Designing a minibinder against a DnaA C-terminal domain-containing protein

The target is the chromosomal replication initiator DnaA C-terminal domain-containing protein from a Chitinophagaceae bacterium.

Target sequence: MEFNNIVQCYKDQLQSLRMFHKELVKNNLITEDLAIGSVSTSILPHRLVELVEDVFDTNIQIKNRSQSVIFGRKAAAYILKKYSQLSLNEIAKLIGVGDHTTVIYNIKTAENLMETEEWYKEKIDEIEKEIENFGKFVKE

Starting binder: MSRRERRRERRRIRMVLDAQIGLDQEMISLLRQVLAHNAANGDSSPLTDEQAEELIRMHEESIEELERQIEEA

Modelled complex:
């Protein structure tokens, strides 16, 4: 109930922004080449990490060598690379690894796990379904 | 509602609030482009600098309120 109200408020604001942008272009105050809607639909990187942590039931920020932390961190690297605008170095900082080389290795490991481990692919699929649903939802 | 379901719902709410802040930020960006146009071309714009600056302040206040709502969620 509360969530649906916030969604409707967002959609109303998006429509207002689109109408304002169109009016500015019509009056030659700005150029026409701006894609307004795509900017507002990006999920913030730390929300992507929260989503991964929810699905893997873990906290990837701590220095813990447990299997759930390790598997979750690899998934976070993969998801951040695929769905955020962060550089590899920014991803490294966010997921708590030393440098971008470790991020590349984690991404490749996650891809391999998705190919060989059905349970891992199911968790990644759950994450991607939530991202896709959010994207459809905010685009109308 | 279970603890996990509440955590998921709060995360989903925060994601929408994040997106609303994004809309405010984009509106401010457009308004700053209007100010830049006015500076380059004089007062030829249908939207004056004072009107654009007031709208920017309103959207900045909206961002502050949304950030507070995110903290409470």
């Amino acid at each position: 109930m509360e969530f649906n109200n916030i969604v409707q408020c967002y959609k109303d604001q998006l429509q207002s922004l689109r109408m304002f942008h169109k009016e500015l272009v019509k009056n030659n105050l700005i150029t026409e080449d701006l894609a307004i809607g795509s900017v507002s639909t990006s999920i913030l990187p730390h929300r992507l990490v929260e989503l991964v942590e929810d699905v893997f039931d873990t906290n990837i920020q701590i220095k813990n060598r447990s299997q759930s932390v390790i598997f979750g961190r690899k998934a976070a690297a993969y998801i951040l690379k695929k769905y955020s605008q962060l550089s590899l170095n920014e991803i490294a900082k966010l997921i708590g690894v030393g440098d971008h080389t470790t991020v590349i290795y984690n991404i490749k490991t996650a891809e391999n796990l998705m190919e060989t481990e059905e349970w891992y692919k199911e968790k990644i699929d759950e994450i991607e379904k939530e991202i896709e649903n959010f994207g459809k939802f905010v685009k109308e | 509602m279970s603890r996990r379901e509440r955590r998921r719902e709060r995360r989903r709410i925060r994601m929408v609030l994040d997106a609303q802040i994004g809309l405010d930020q984009e509106m401010i960006s457009l308004l700053r482009q209007v100010l830049a146009h006015n500076a380059a071309n004089g007062d030829s714009s249908p939207l004056t600098d004072e009107q654009a600056e007031e709208l920017i302040r309103m959207h900045e206040e909206s961002i502050e309120e949304l950030e507070r709502q995110i903290e409470e969620a």

All structures and outcomes here are computed predictions; nothing is measured experimentally.

1. Binder Arg8 grazes target Glu130. What does changing arginine 8 to histidine do? The variant ranks about level with the start and is set aside. His8 only brushes target Leu51, Asp54, Val55 and Glu126, apparently trading one marginal contact for others.

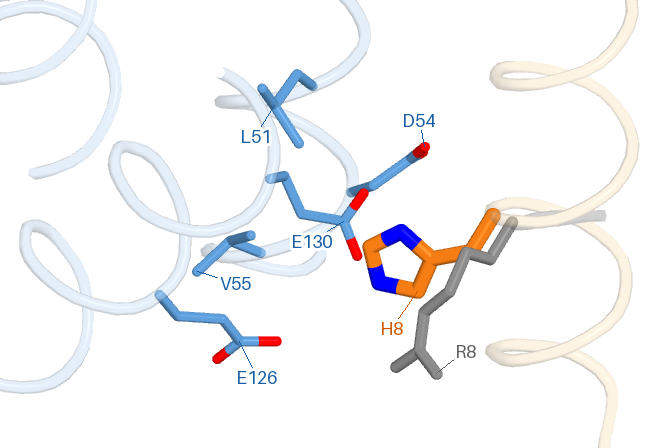
Arginine 8 (gray) to histidine (orange), with target Leu51, Asp54, Val55, Glu126 and Glu130 in blue. Dashes in these pictures mark polar contacts in a single prediction; the text counts only contacts that most of the models share.

2. Binder Leu23, in the first helix, sits against target Tyr10, Gln13, Leu14 and Ser40. How does leucine 23 to phenylalanine fare? It ranks far worse. The ring contacts target Gln13 and Leu17 instead, and binder Gln20 loses its hydrogen bond to Gln13. The site is probably too tight for an aromatic ring.

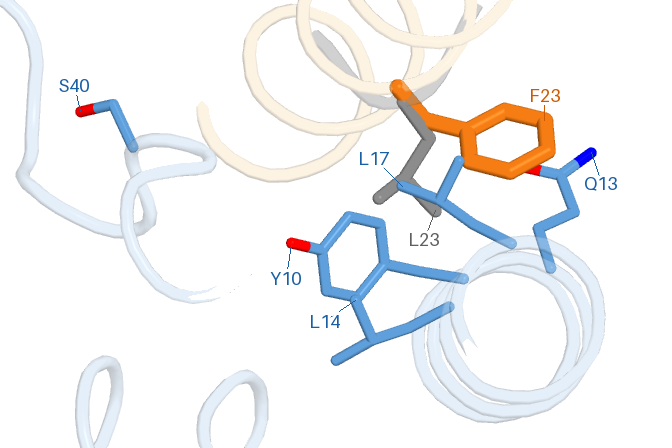
Leucine 23 to phenylalanine, with target Tyr10, Gln13, Leu14 and Leu17.

3. What about combining arginine 12 to leucine, aspartate 18 to tyrosine, leucine 23 to methionine and serine 45 to phenylalanine? Binder Arg12 and Asp18 form salt bridges with target Glu130 and Arg47, respectively; Leu23 sits by target Tyr10, and Ser45 skims target Leu29. The variant ranks far lower. It cannot be placed reliably on the target, so contacts cannot explain this, though removing two salt bridges may contribute.

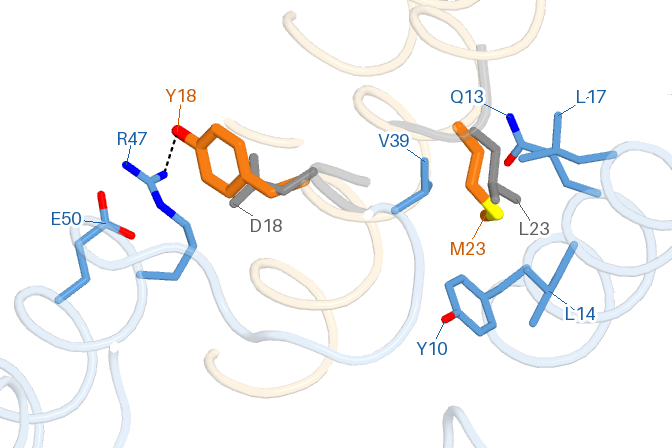
Leucine 23 to methionine and aspartate 18 to tyrosine, with target Tyr10, Gln13 and Arg47.

4. What follows from isoleucine 13 to leucine, leucine 17 to methionine, leucine 31 to methionine and isoleucine 70 to valine? Binder Ile13 contacts target Phe3 and Ile6, Leu31 meets target Phe20, and the other two make only glancing contact. This set ranks worse. Leu13 loses target Phe3, and binder Leu30 leaves target Phe20, suggesting poorer hydrophobic packing, but no single replacement can be blamed.

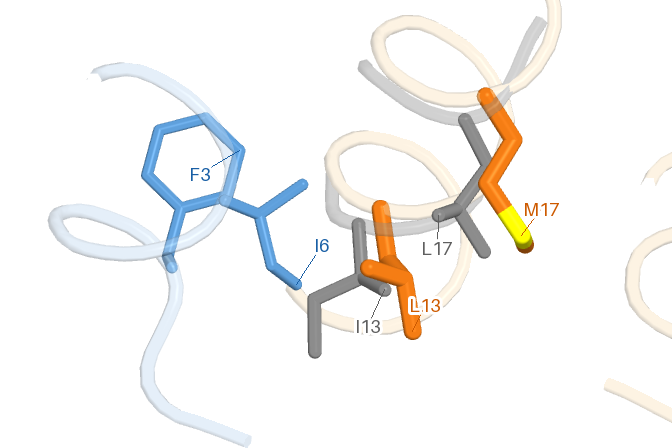
Isoleucine 13 to leucine and leucine 17 to methionine, with target Phe3 and Ile6.

5. How do arginine 12 to valine, alanine 19 to leucine, leucine 23 to valine and histidine 37 to valine act together? Binder Arg12 contacts target Phe3 and Glu130, Ala19 and Leu23 share target Tyr10, and His37 meets target Leu29. The ranking hardly moves, and the start remains the running best. Val12 and Leu19 both reach target Phe134, perhaps offsetting the lost salt bridge to Glu130.

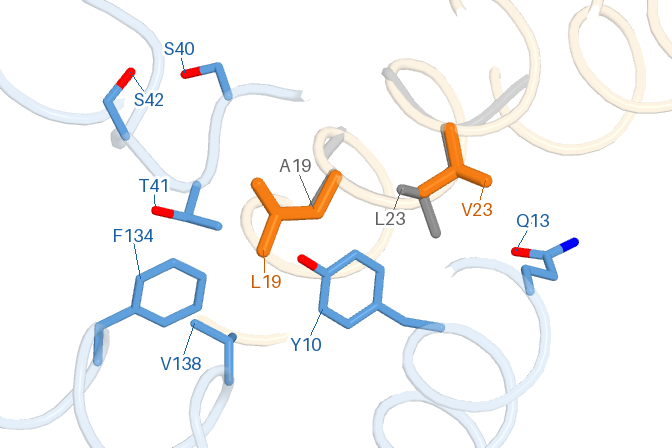
Leucine 23 to valine and alanine 19 to leucine, with target Tyr10, Gln13 and Phe134.

6. In the binder's loop, Pro46 rests on target Leu29. What does proline 46 to valine do? It is predicted to stabilize the complex, and the variant becomes the running best. Val46 keeps that contact and adds target Asn27, so a broader fit may be responsible. Farther away, binder Arg4 switches its salt bridge from target Glu126 to Asp57.

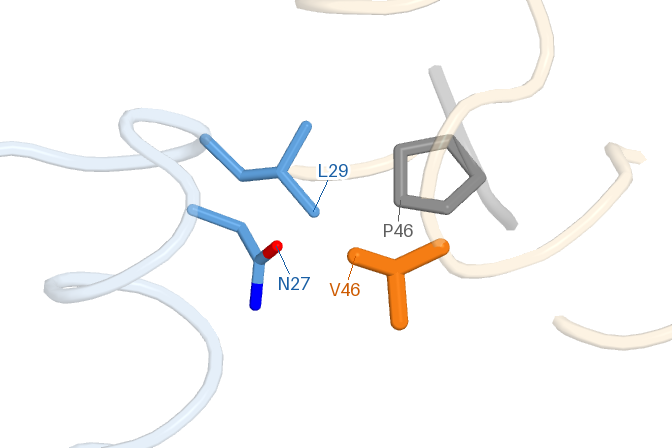
Proline 46 to valine, with target Asn27 and Leu29.

7. Binder Arg4, early in the first helix, now pairs with target Asp57. How does arginine 4 to serine compare? It ranks higher and is carried forward. Ser4 has no lasting target contact, but binder Glu26 gains a hydrogen bond to the backbone of target Gly37, and binder Leu30 exchanges target Leu24 for Ile36. Releasing the salt bridge may let the helix settle differently.

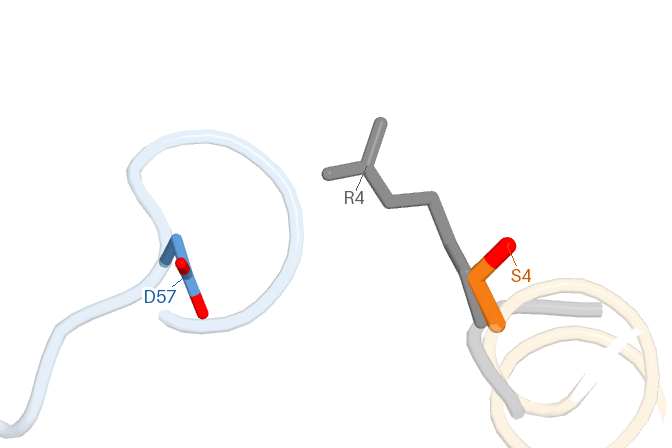
Arginine 4 to serine, with target Asp57.

8. Binder His37, late in the first helix, lies against target Leu29. What comes of histidine 37 to methionine? The variant ranks lower. Met37 still meets Leu29, while binder Leu30 returns from target Ile36 to Leu24. The local contacts offer no clear explanation.

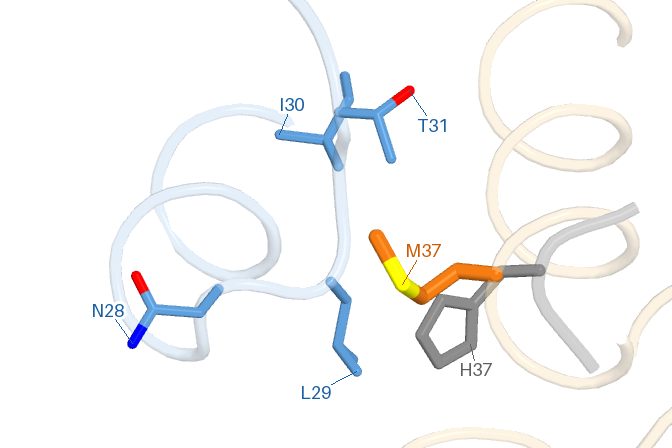
Histidine 37 to methionine, with target Asn28, Leu29 and Ile30.

9. Binder Ala19 touches target Tyr10 from mid-helix. What is the effect of alanine 19 to proline? It is predicted to destabilize the complex greatly. Pro19 adds target Phe134, but the hydrogen bonds to target Gln13 and Gly37 disappear. Since leucine is tolerated here in variant 5, the likely cause is helix distortion: proline cannot donate a backbone hydrogen bond.

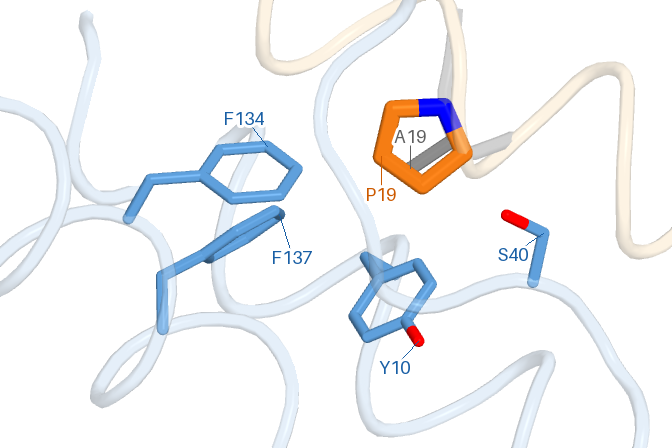
Alanine 19 to proline, with target Tyr10, Ser40 and Phe134.

10. Binder Gln69, in the second helix, has no regular partner on the target. How does glutamine 69 to methionine fare? It ranks far worse. Met69 reaches target Met1, while binder Leu23 loses target Ser40 and binder Glu26 loses target Gly37. Those distant losses may outweigh the peripheral gain.

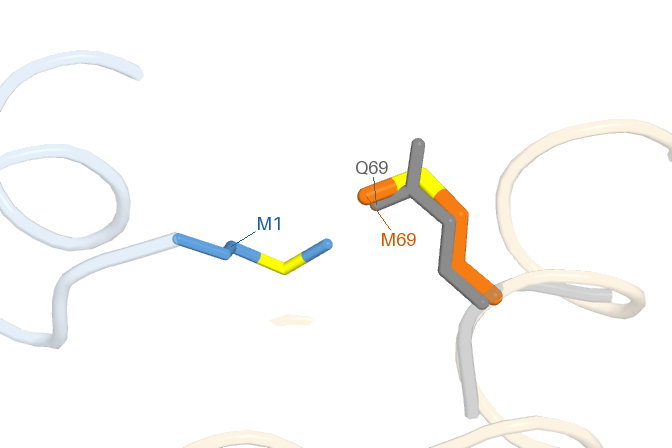
Glutamine 69 to methionine, with target Met1.

11. What results from arginine 11 to leucine, glutamine 20 to methionine, leucine 47 to valine and leucine 55 to arginine? Binder Arg11 lies on target Glu50 and Leu51 and pairs with Asp54; binder Gln20 contacts target Tyr10 and Gln13. Binder Leu47 grazes target Phe20, and Leu55 has no consistent contact. The variant ranks better and becomes the running best. Leu11 retains target Glu50 and Leu51, while binder Arg8 picks up the salt bridge to target Asp54. Met20 meets target Cys9 and Tyr10, Val47 target Leu29, and Arg55 target Phe20. Better nonpolar packing is a plausible reason, but no replacement is isolated.

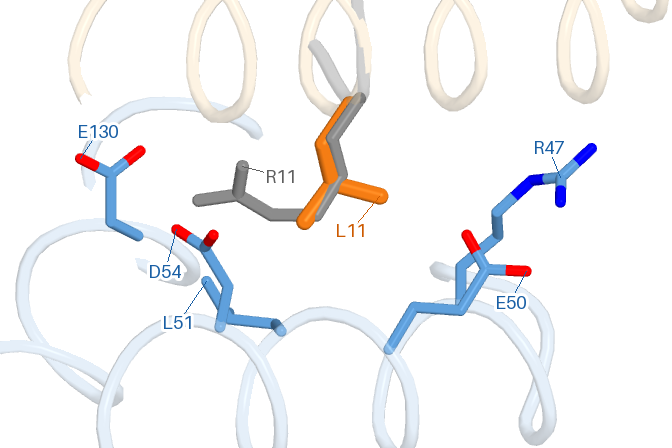
Arginine 11 to leucine, with target Glu50, Leu51 and Asp54.

12. What about arginine 12 to tyrosine, valine 16 to tyrosine, histidine 37 to leucine and valine 46 to serine? Binder Arg12 pairs with target Glu130, and Val16 nestles among target Phe3, Ile6, Val7 and Phe134. Binder His37 hydrogen-bonds to the backbone of target Asn28 and, like Val46, touches target Leu29. This combination ranks far lower. Tyr12 swaps the salt bridge for a hydrogen bond, Leu37 loses the backbone bond, and Ser46 makes only faint contact. Tyr16 touches more residues but may crowd its site; any of these changes could contribute.

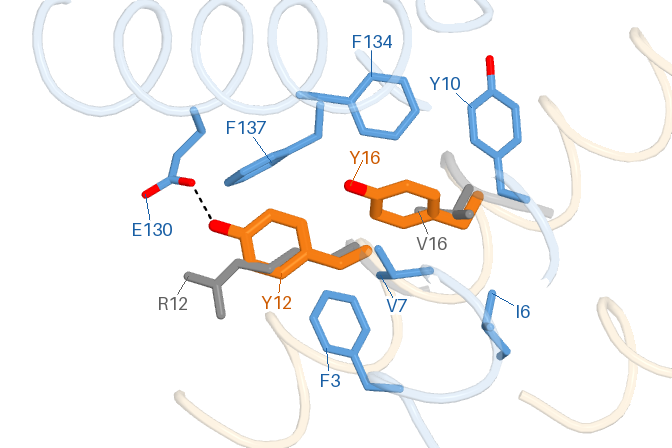
Valine 16 to tyrosine and arginine 12 to tyrosine, with target Phe3, Glu130 and Phe134.

13. How do arginine 8 to lysine, isoleucine 13 to alanine, leucine 23 to glycine and glutamine 33 to histidine compare? Binder Arg8 pairs with target Asp54, Glu126 and Glu130; Ile13 meets target Phe3, Leu23 fills the site by target Tyr10, and Gln33 skims target Leu29 and Ile30. The variant ranks worse. Lys8 keeps the salt bridges except that to Glu130, His33 reaches target Leu34, and Ala13 and Gly23 scarcely reach the target. Lost packing and glycine's weak preference for helices are possible causes.

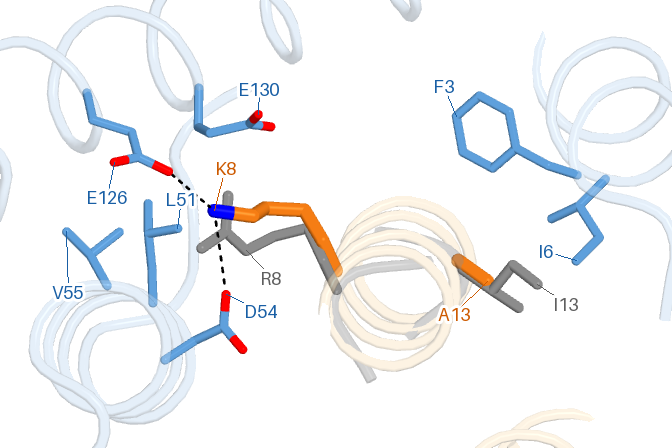
Arginine 8 to lysine and isoleucine 13 to alanine, with target Phe3, Asp54, Glu126 and Glu130.

14. Binder Gln69 still lacks a target partner. What does glutamine 69 to methionine do in the present running best? The ranking is essentially unchanged, and the replacement is not kept. Met69 again meets target Met1, now without the losses of variant 10, suggesting that its effect depends on the surrounding sequence.

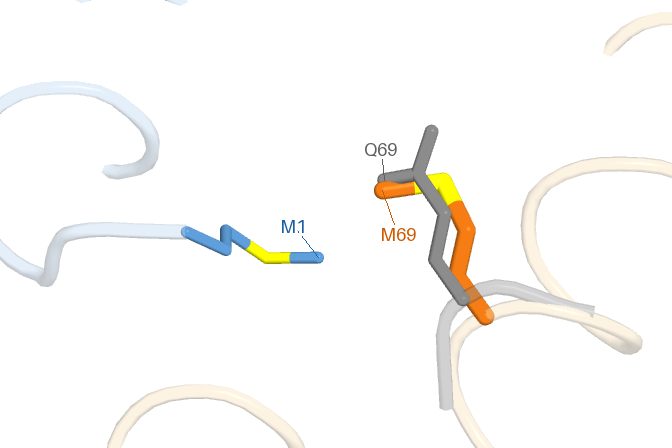
Glutamine 69 to methionine, with target Met1.

15. What follows from aspartate 18 to tyrosine, methionine 20 to tyrosine, valine 34 to phenylalanine and arginine 55 to threonine? Binder Asp18 pairs with target Arg47, Met20 contacts target Cys9 and Tyr10, Val34 target Leu24, and Arg55 target Phe20. The set is predicted to destabilize the complex severely. Tyr20 adds target Gln13 and Phe34 adds target Leu29, but Tyr18 loses the salt bridge and Thr55 loses Phe20. These losses, or the bulk of three rings, may be responsible.

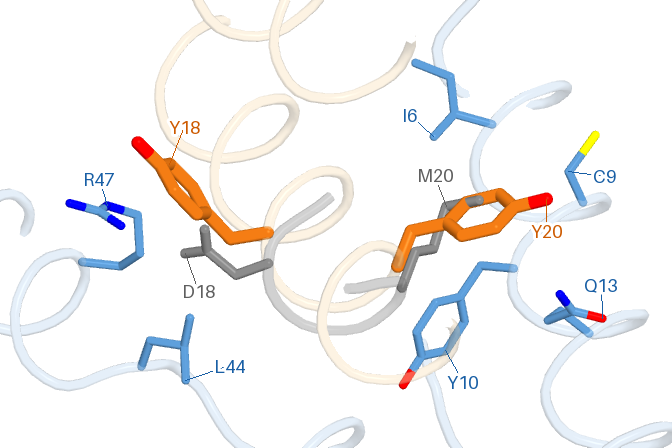
Methionine 20 to tyrosine and aspartate 18 to tyrosine, with target Cys9, Tyr10 and Arg47.

16. Binder Ser44, in the loop, makes no sustained contact with the target. How does serine 44 to asparagine fare? It ranks about the same and is set aside. Asn44 finds no partner either, which probably explains the tie.

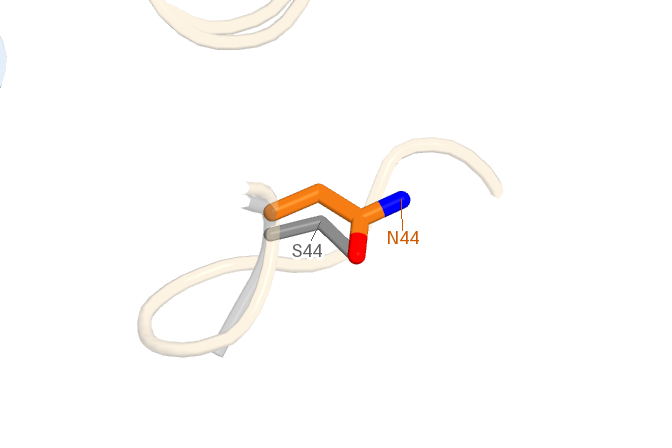
Serine 44 to asparagine, with no target residue near enough to show.

17. Binder Arg14 pairs with target Glu50 but lies against the like-charged target Arg47. What does arginine 14 to lysine do? The variant ranks about level, so the running best stands. Lys14 loses the salt bridge and stays beside Arg47, suggesting that this bridge adds little and any repulsion persists.

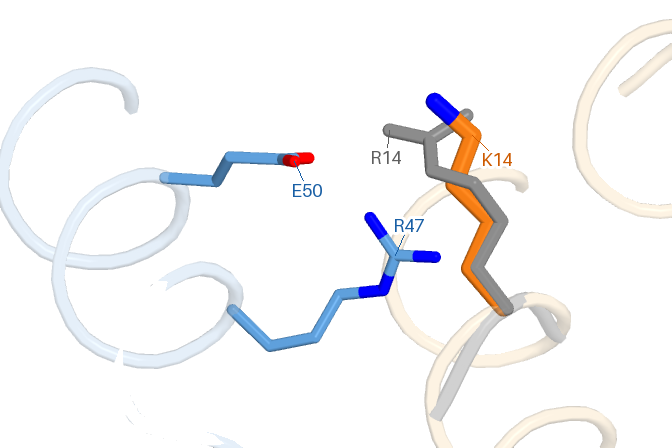
Arginine 14 to lysine, with target Arg47 and Glu50.

The overall best is variant 11, which ranks far better than the start and has a confidently predicted interface. It carries Ser4, Leu11, Met20, Val46, Val47 and Arg55.

Final binder: MSRSERRRERLRIRMVLDAMIGLDQEMISLLRQVLAHNAANGDSSVVTDEQAEERIRMHEESIEELERQIEEA

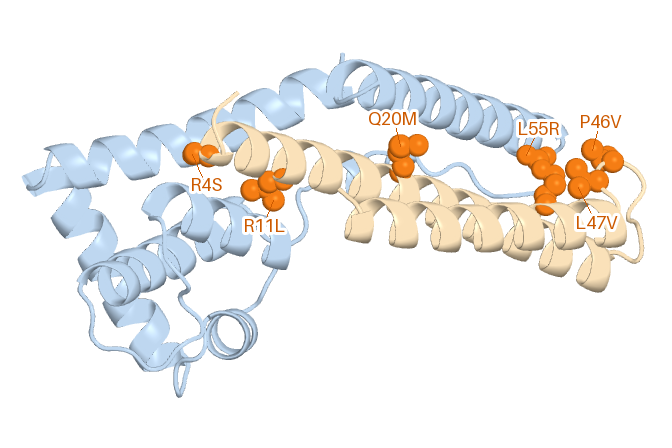
The final complex, with the target pale blue, the binder pale orange and side chains that differ from the start as orange spheres.

The predictions favor a binder whose first helix presents a long, mostly aliphatic face. Binder Ile13, Met15 and Val16 cover the region around target Phe3 and Phe134; binder Ala19, Met20 and Leu23 surround target Tyr10; and binder Met27, Leu31 and Val34 continue over target Leu17, Phe20 and Leu24. Position 23 appears to suit a medium, branched side chain. In the loop, valine at 46 is favored against target Asn27 and Leu29.

Around this face, the favored design sets binder Arg7, Arg8 and Arg12 against the acidic patch of target Asp54, Glu126 and Glu130, and binder Asp18 against target Arg47. Binder Glu26 and His37 supply hydrogen bonds to the target's backbone. Not every salt bridge helps, since serine is preferred to arginine at position 4.

The predictions disfavor phenylalanine at binder position 23, proline at 19 and methionine at 37, while methionine at 69 is neutral at best. Less certainly, because the replacements come in groups, they also disfavor tyrosine at 18, several added rings along the helix, and very small side chains at 13 and 23.